# A minibinder against the strand edge of an ABM domain protein

The target, an ABM domain-containing protein from Sphingomonadales, offers the edge of a β-sheet flanked by helices. An 84-residue minibinder covers this surface, pairing one of its strands with that edge through backbone hydrogen bonds and laying its helix alongside.

Target sequence: MTDFEPNLFVTFAINRWVSMDEAQRTFEEFHQRLDRKLLGRSYFERAGDRTVYIAAIEKPDTNIHIHALFRMTAEQAAGFGDIAPGIWTKLVAAGNLDIQAVRHTEGAARYVTKALRPETSDRLLIPPHMETTTKIAA

Starting binder: MKLLRRSIDEDGNEVVEYEVDGYSLEIVDREGEYLATLPYNGEDDDLRVLMSYPASDISRDEAVEIIVEFAETRHREYKEDRNQ

Modelled complex:
Amino acid sequence: MTDFEPNLFVTFAINRWVSMDEAQRTFEEFHQRLDRKLLGRSYFERAGDRTVYIAAIEKPDTNIHIHALFRMTAEQAAGFGDIAPGIWTKLVAAGNLDIQAVRHTEGAARYVTKALRPETSDRLLIPPHMETTTKIAA
Amino acid sequence: MKLLRRSIDEDGNEVVEYEVDGYSLEIVDREGEYLATLPYNGEDDDLRVLMSYPASDISRDEAVEIIVEFAETRHREYKEDRNQ
């Protein structure tokens, strides 16, 4: 059994109406561009090195957004805030990211569901040296 | 959790459908990604879950287990929200 131990919690804001299908395709494109930036043009040949996620697309009729937990190396996570917002705003001009570090895991499924509840955010612990990234407008 | 059916979609992806706590959960296995759809009665609570896998890290059974637990937790949260 492989444990999923994420180290970043990211909220992807779209800030306009799009379909679930479009939000899904956009997130998938974001992930491809992220991995290409982190691993180079041959990222698809390095499947074991690619970043891992579990993501939920929620509230399609009111405020569609995506919550994602990512697992990547510590070096990649430290650079994520410099790379990811630019990728996202190229795909979603009005979009922005909220990026938080994940320090504590209770198990993949339980942690994911608790971390993704907007009204209960006591599941994320931020390392003292990692700063919460503010919204970045397109 | 109960397997309902297996099929192939228009794009050639394997689709598996499960019954989970009174909801059907559809899982599509697409080129390095599991896509789960939870038709939570068509309200504002519709939910789509995506889970990537490197080929060797997460089996289908493990991905299903994670997605099922997530769906059950979200369903419980939605019931709690409606009772407030």

All structures and outcomes here are computed predictions, not measurements, and real binding may differ. Each trial applies swaps to the incumbent, the best binder so far.

## Trial 1: Asp44Tyr/Arg48Lys/Glu69Thr/Glu80Gln

Arg48, on the binder's pairing strand, touches target Met20 and Gln24 and forms a salt bridge with Asp21. The binder's loop residue Asp44 lies near the like charge of target Asp61; on its helix, Glu69 grazes target Ala109 and Glu80 has no lasting contact.

Predicted binding is essentially unchanged, and the incumbent stays. The pose shifts, and Lys48 keeps the hydrogen bond to target Gln24 but loses the salt bridge. Relief of the repulsion at position 44 may offset that loss.

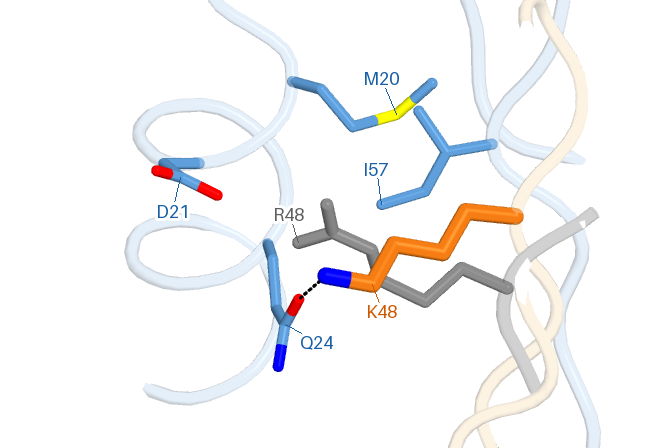
Arg48Lys beside target Met20, Asp21 and Gln24, with the old side chain gray, the new one orange and target residues blue. The close-ups each come from a single predicted structure, whose polar contacts are dashed; only those that persist from model to model count as bonds in the text.

## Trial 2: Leu50Ile/Ser52Val

Both binder residues pair with the target's backbone. Leu50 also rests against target Gln24 and Phe27, and Ser52 against target Tyr53.

The result is a large predicted loss, with no reliable placement of the binder. Although β-branched residues generally suit strands, their bulk near the backbone may crowd this edge.

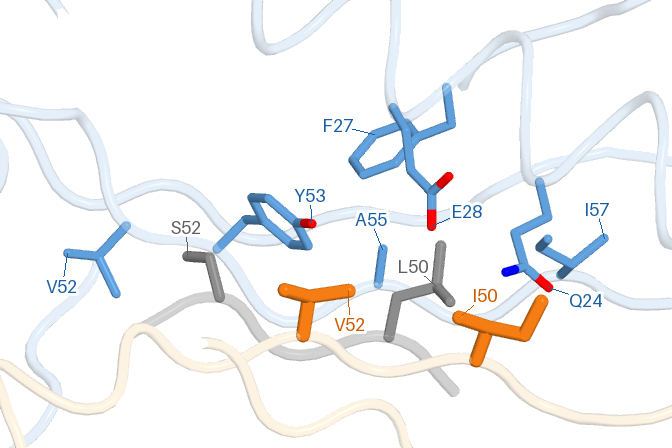
Leu50Ile/Ser52Val overlaid on the incumbent's pose, near target Gln24, Phe27 and Tyr53.

## Trial 3: Arg48Lys/Asp57Glu

Binder Arg48 pairs with target Asp21, while the loop residue Asp57 hydrogen-bonds through its backbone to target Thr2.

The modelled interface holds level, and neither swap is kept. In a shifted pose, Lys48 retains the salt bridge and Glu57 forms another with target Arg71. Binder Arg30, however, loses its bridge to target Glu28, perhaps cancelling the benefit.

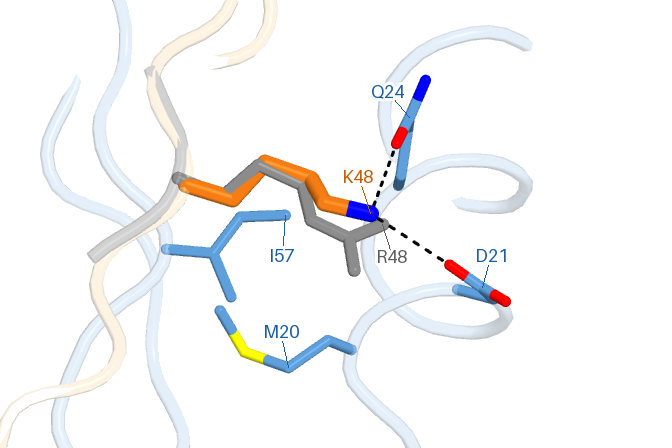
Arg48Lys with target Met20, Asp21, Gln24 and Ile57.

## Trial 4: Val49Arg/Glu62Leu

Val49, in the pairing strand, sits against target Ile54; Glu62, on the binder's helix, only brushes target Met1.

These swaps are predicted to impair binding severely. No dependable pose emerges, plausibly because arginine brings a long, charged side chain to a hydrophobic patch of sheet.

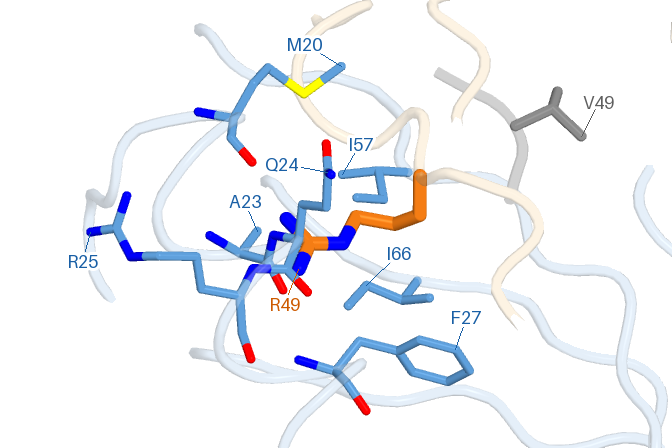
Val49Arg superimposed on the incumbent's pose, with target Met20, Gln24 and Phe27.

## Trial 5: Leu47Phe/Arg48Met/Met51Ala/Ser52Asn

Along the binder's strand, Leu47 meets target Glu58, Arg48 target Asp21, Met51 target Ile54, and Ser52 target Tyr53.

The variant is predicted to bind worse, and its position is uncertain. A lost charge pair and reduced packing could both contribute, but the swaps cannot be judged separately.

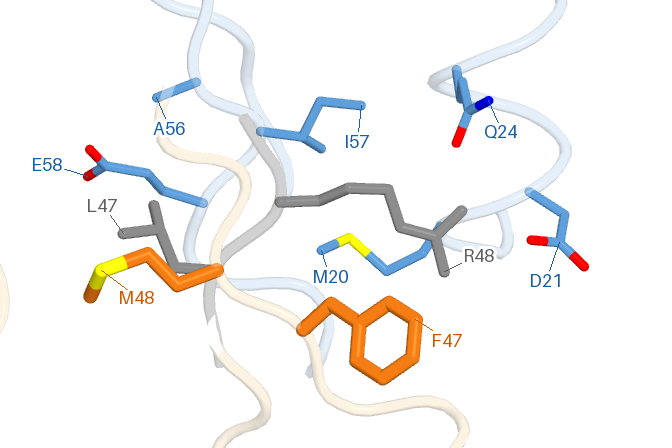
Arg48Met and Leu47Phe laid onto the incumbent's pose, near target Asp21, Gln24 and Glu58.

## Trial 6: Asp57Gln/Arg76Glu

The backbone of binder Asp57 bonds to target Thr2, whereas the helix residue Arg76 has no regular partner on the target.

The modelled interface improves, and this variant becomes the incumbent. Gln57 lightly touches target Gly48 and Arg71, and Glu76 makes no steady contact. The gain may be indirect, since binder Tyr53 now hydrogen-bonds to target Arg71 and binder Phe70 reaches target Ala55.

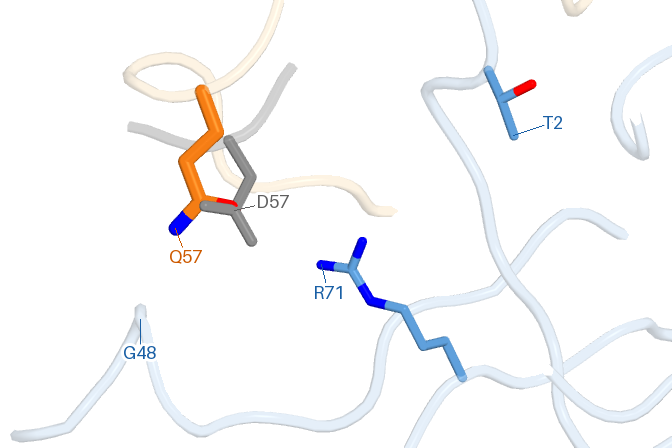
Asp57Gln with target Thr2, Gly48 and Arg71.

## Trial 7: Leu35Phe/Asp46Glu/Arg48Ala/Leu50Arg

Binder Leu35 skims target Gln24, and Asp46 pairs with the backbone of target Lys59. Arg48 bridges to target Asp21, while Leu50 nestles among target Gln24, Phe27 and Ile57.

A large predicted loss follows, without a trustworthy pose. Removing a salt bridge while pushing a charge toward nonpolar side chains is a likely cause.

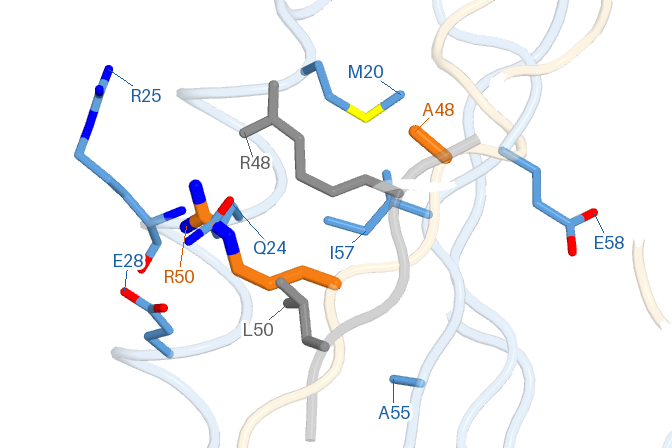
Leu50Arg and Arg48Ala overlaid on the incumbent's pose, near target Met20, Gln24 and Ile57.

## Trial 8: Leu50Asp/Glu77Trp

Binder Leu50 covers target Phe27 and Ile57, and the helix residue Glu77 forms a salt bridge with target Arg117.

The modelled interface deteriorates sharply, leaving the binder's placement unresolved. Burying a carboxylate at the leucine's site is probably costly, though the bulky tryptophan may add to the damage.

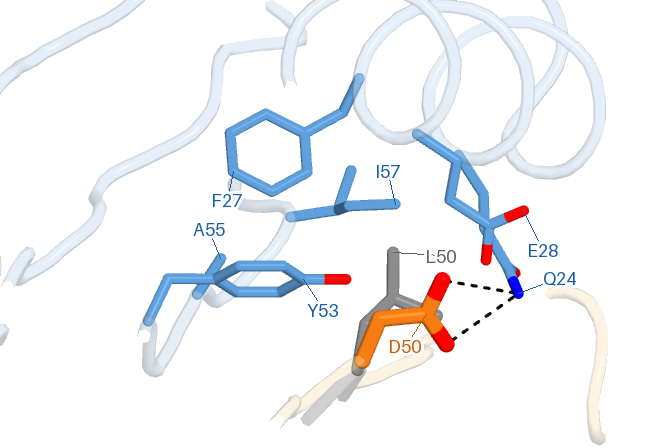
Leu50Asp among target Gln24, Phe27, Glu28 and Ile57.

## Trial 9: Arg30Gln/Leu47Asn

Arg30, elsewhere in the binder's sheet, pairs with target Glu28, and Leu47 leans on target Glu58.

This variant is predicted to bind far worse and has no well-defined pose. The Arg30 bridge disappears without net cost in trial 3, which suggests that losing the nonpolar packing of Leu47 matters more.

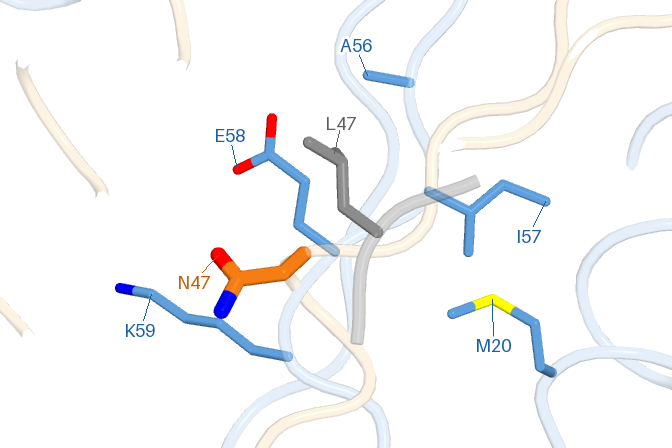
Leu47Asn set onto the incumbent's pose, beside target Ala56, Ile57 and Glu58.

## Trial 10: Leu50Trp/Tyr53Arg

Binder Leu50 contacts target Gln24, Phe27 and Ile57. Binder Tyr53 lies against target Phe4 and Val52 and hydrogen-bonds to Arg71.

Together the swaps are predicted to impair binding. Trp50 reaches further, to target Ile66 and Glu28, but the pose shifts, salt bridges elsewhere break, and Arg53 finds no stable partner. The added packing apparently cannot repay these losses, and target Arg71 may repel the new arginine.

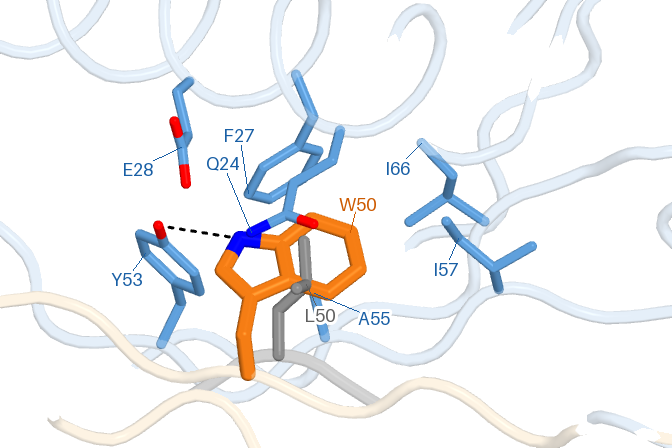
Leu50Trp with target Gln24, Phe27, Glu28 and Ile66.

## Trial 11: Arg48Lys/Glu77Gln

Binder Arg48 and Glu77 form salt bridges with target Asp21 and Arg117, respectively.

There is no clear predicted gain or loss, so the incumbent stands. Lys48 reproduces the arginine's contacts, and Gln77 hydrogen-bonds to target Arg117 and lies against it. A negative charge at position 77 therefore seems dispensable.

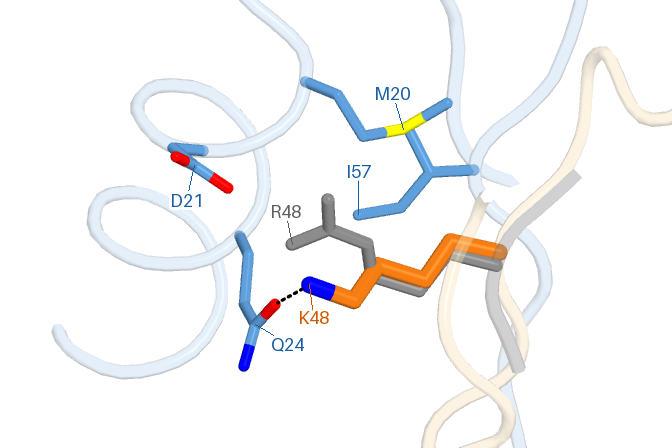
Arg48Lys alongside target Met20, Asp21 and Gln24.

## Trial 12: Asp45Lys/Leu50Gly

The binder's loop residue Asp45 touches target Met20. Leu50 combines its packing around target Phe27 with a backbone bond to target Ala55.

The predicted loss is large. Lys45 only grazes target Met20 and Pro60, while Gly50 keeps the backbone bond but none of the packing. Strand pairing alone appears insufficient, and glycine's flexibility may also loosen the strand.

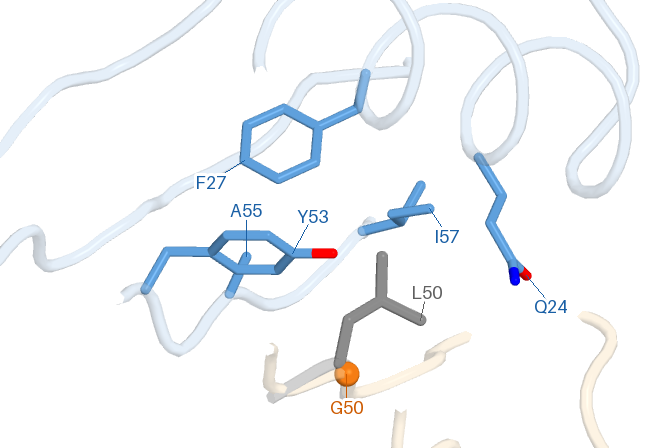
Leu50Gly with target Gln24, Phe27, Ala55 and Ile57.

## Trial 13: Glu33Leu/Val49Arg/Ser52Trp/Glu77Leu

Glu33, in the binder's sheet, sits near the like charge of target Glu28. Binder Val49, Ser52 and Glu77 contact target Ile54, Tyr53 and Arg117, respectively.

Binding is predicted to be much worse, and no convincing pose forms. Val49Arg also features in the loss of trial 4, making it a suspect, as is the large ring replacing serine.

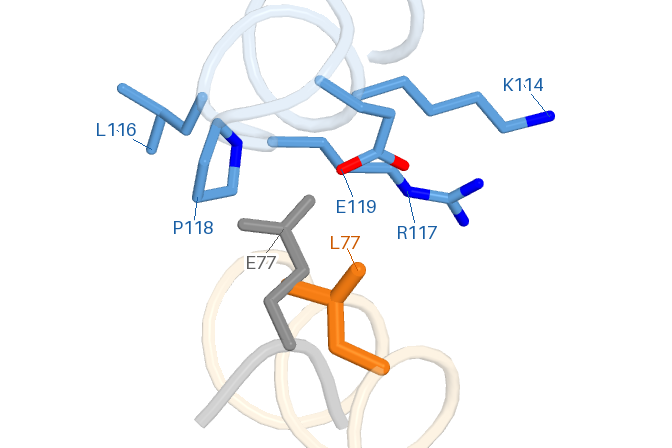
Glu77Leu overlaid on the incumbent's pose, near target Lys114, Leu116 and Arg117.

## Trial 14: Glu33Leu/Val49Leu/Glu77Ile/Arg82Ala

Again binder Glu33 neighbors target Glu28, Val49 rests on target Ile54, and Glu77 pairs with target Arg117. Arg82, on the binder's helix, has no lasting contact.

The modelled interface improves greatly, and all these swaps carry forward. Leu33 meets target Arg50, Leu49 moves onto target Ala56, and Ile77 lies across target Thr113, Lys114 and Arg117. Lysine and arginine have hydrocarbon stems that suit nonpolar partners, so new packing and less repulsion plausibly explain the gain, though no swap is isolated.

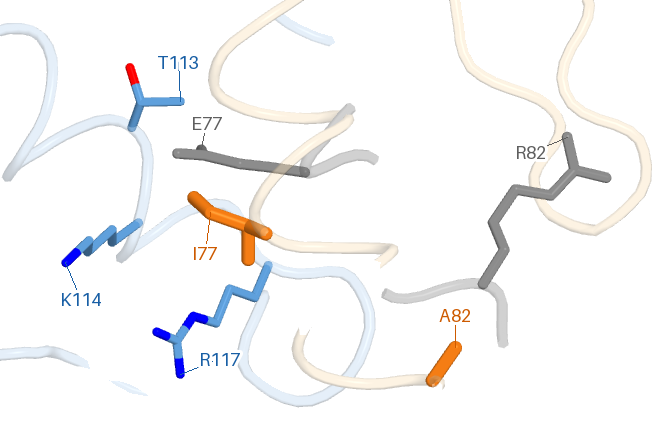
Glu77Ile/Arg82Ala near target Thr113, Lys114 and Arg117, with the old binder laid onto the new pose.

## Trial 15: Arg74Lys/Tyr78Lys

On the binder's helix, Arg74 bridges to target Glu58 and bonds to the backbone of target Leu116. Tyr78 rests on target Pro118.

The pair is predicted to improve binding and gives a new incumbent. Lys74 now lies against target Thr113, and Lys78 has no steady partner. With more interactions lost than made, the contacts do not explain the gain.

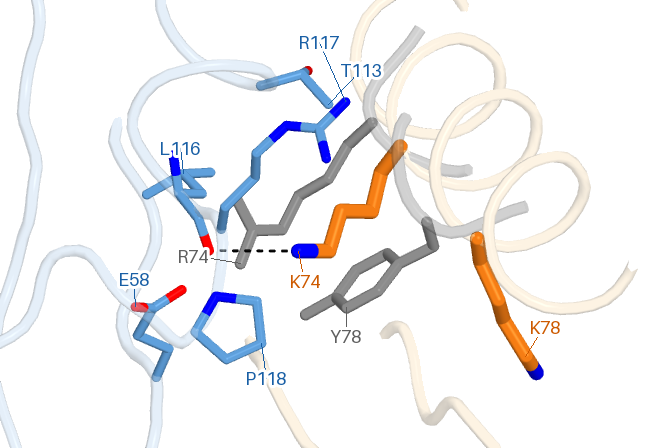
Arg74Lys/Tyr78Lys with target Glu58, Thr113, Leu116 and Pro118.

## Trial 16: Leu49Val/Val64Ile

Binder Leu49 touches target Ala56, while the helix residue Val64 makes no consistent target contact.

Predicted binding hardly moves, and the incumbent remains. Val49 returns to target Ile54, binder Phe70 takes over target Ala56, and Ile64 gains no partner. Either aliphatic residue seems acceptable at position 49, suggesting that the gain in trial 14 comes mainly from the other swaps.

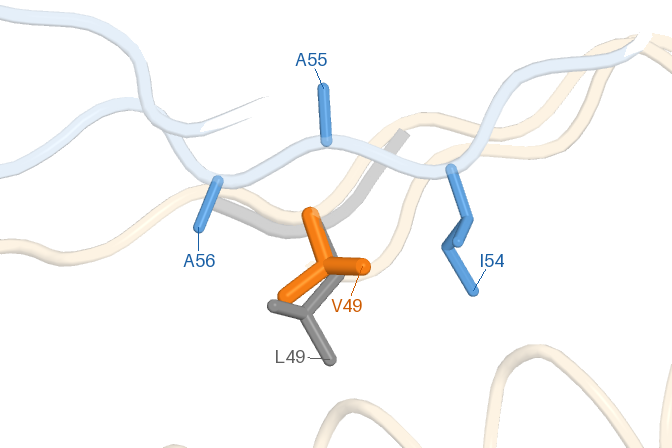
Leu49Val beside target Ile54, Ala55 and Ala56.

## Trial 17: Ser52Thr/Glu76Thr

Binder Ser52 pairs with target Tyr53, and in this incumbent Glu76 forms a salt bridge with target Arg110.

The modelled interface deteriorates. Thr52 preserves the serine's contacts, but Thr76 loses the bridge, and binder Pro54 and Gln57 lose contacts with target Val52 and Arg71. The missing charge, a nudge from the added methyl at position 52, or both could be responsible.

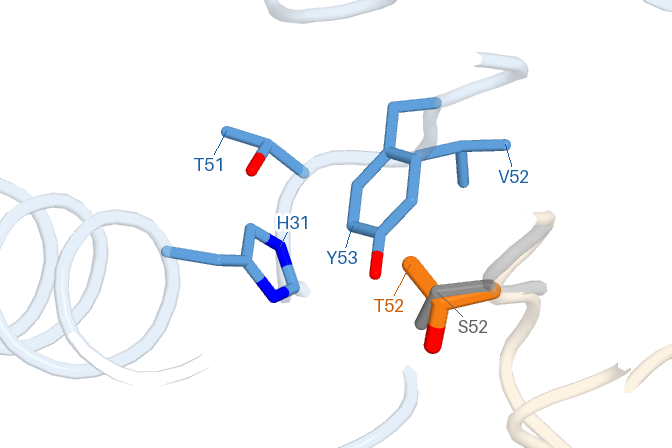
Ser52Thr with target His31, Val52 and Tyr53.

## Trial 18: Arg48Tyr/Tyr53Leu

Binder Arg48 engages target Met20, Asp21 and Gln24; binder Tyr53 engages target Phe4, Val52 and Arg71.

The swaps bring a large predicted loss, and the binder cannot be placed reliably. A likely reason is that tyrosine cannot replace the salt bridge, nor leucine a side-chain hydrogen bond.

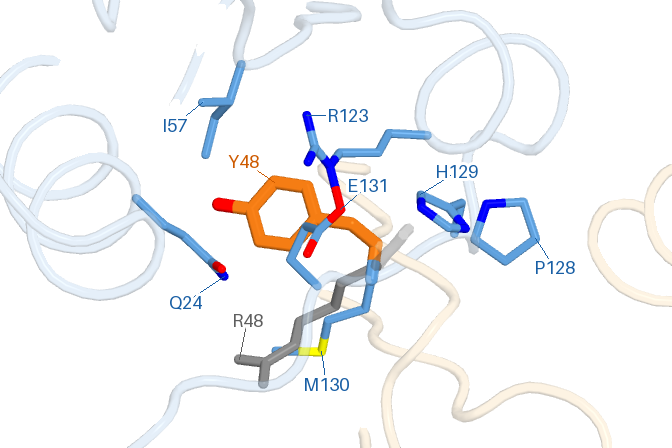
Arg48Tyr superimposed on the incumbent's pose, with target Gln24, Ile57 and Arg123.

## Trial 19: Glu69Asp/Thr73Glu

On the binder's helix, Glu69 has no regular target contact and Thr73 leans on target Arg110.

The variant is predicted to bind about as well and is not adopted. Asp69 remains unengaged, Glu73 brushes target Thr113, and binder Phe70 gains target Leu116. These small changes seem to balance.

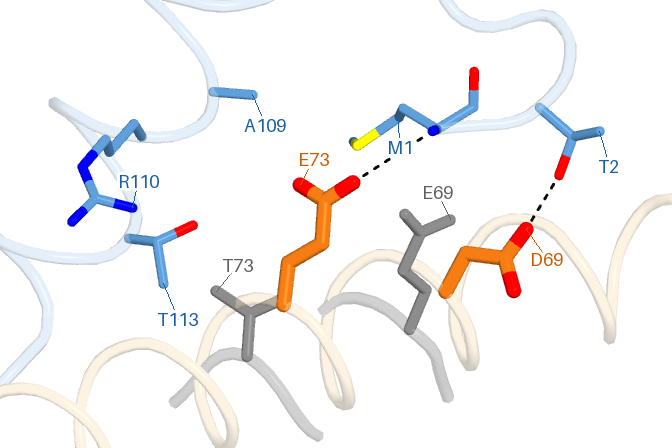
Thr73Glu and Glu69Asp near target Ala109, Arg110 and Thr113.

## What this target wants from a binder

The best design comes from trial 15 and is predicted to bind far better than the start. It carries Glu33Leu/Val49Leu/Asp57Gln/Arg74Lys/Arg76Glu/Glu77Ile/Tyr78Lys/Arg82Ala.

Final binder: MKLLRRSIDEDGNEVVEYEVDGYSLEIVDREGLYLATLPYNGEDDDLRLLMSYPASQISRDEAVEIIVEFAETKHEIKKEDANQ

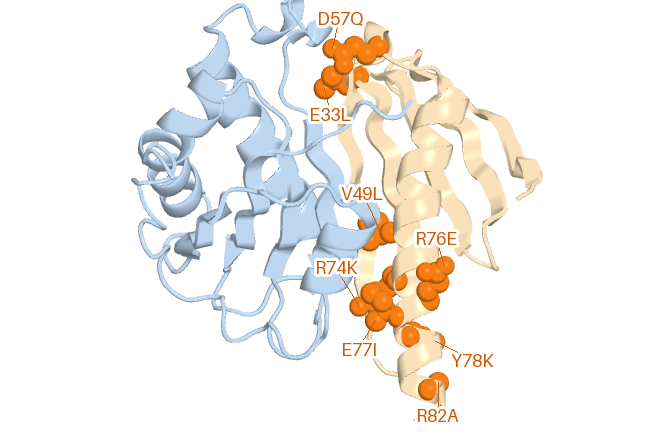
The whole final complex, with the target pale blue, the binder pale orange and side chains that differ from the start as orange spheres.

The predictions favor a binder strand whose residues 48, 50 and 52 pair with the backbone of target Ile57, Ala55 and Tyr53. Along that strand they favor leucine at 47, arginine or lysine at 48 facing target Asp21, valine or leucine at 49, leucine at 50 and a small serine at 52. Binder Tyr53 and Gln57 supply hydrogen bonds to target Arg71.

On the binder's helix, Phe70 covers target Ile54, Ala109 and Val112. The favored combinations add lysine at 74, an acid at 76 facing target Arg110, and isoleucine at 77 against target Thr113 and Lys114, along with leucine in place of the acid at sheet position 33.

The predictions disfavor variants with arginine at binder position 49, an uncharged residue at 48, a larger one at 52, or any tested replacement of binder Leu47, Leu50 or Tyr53. Because the swaps always come in groups, each of these preferences remains an inference.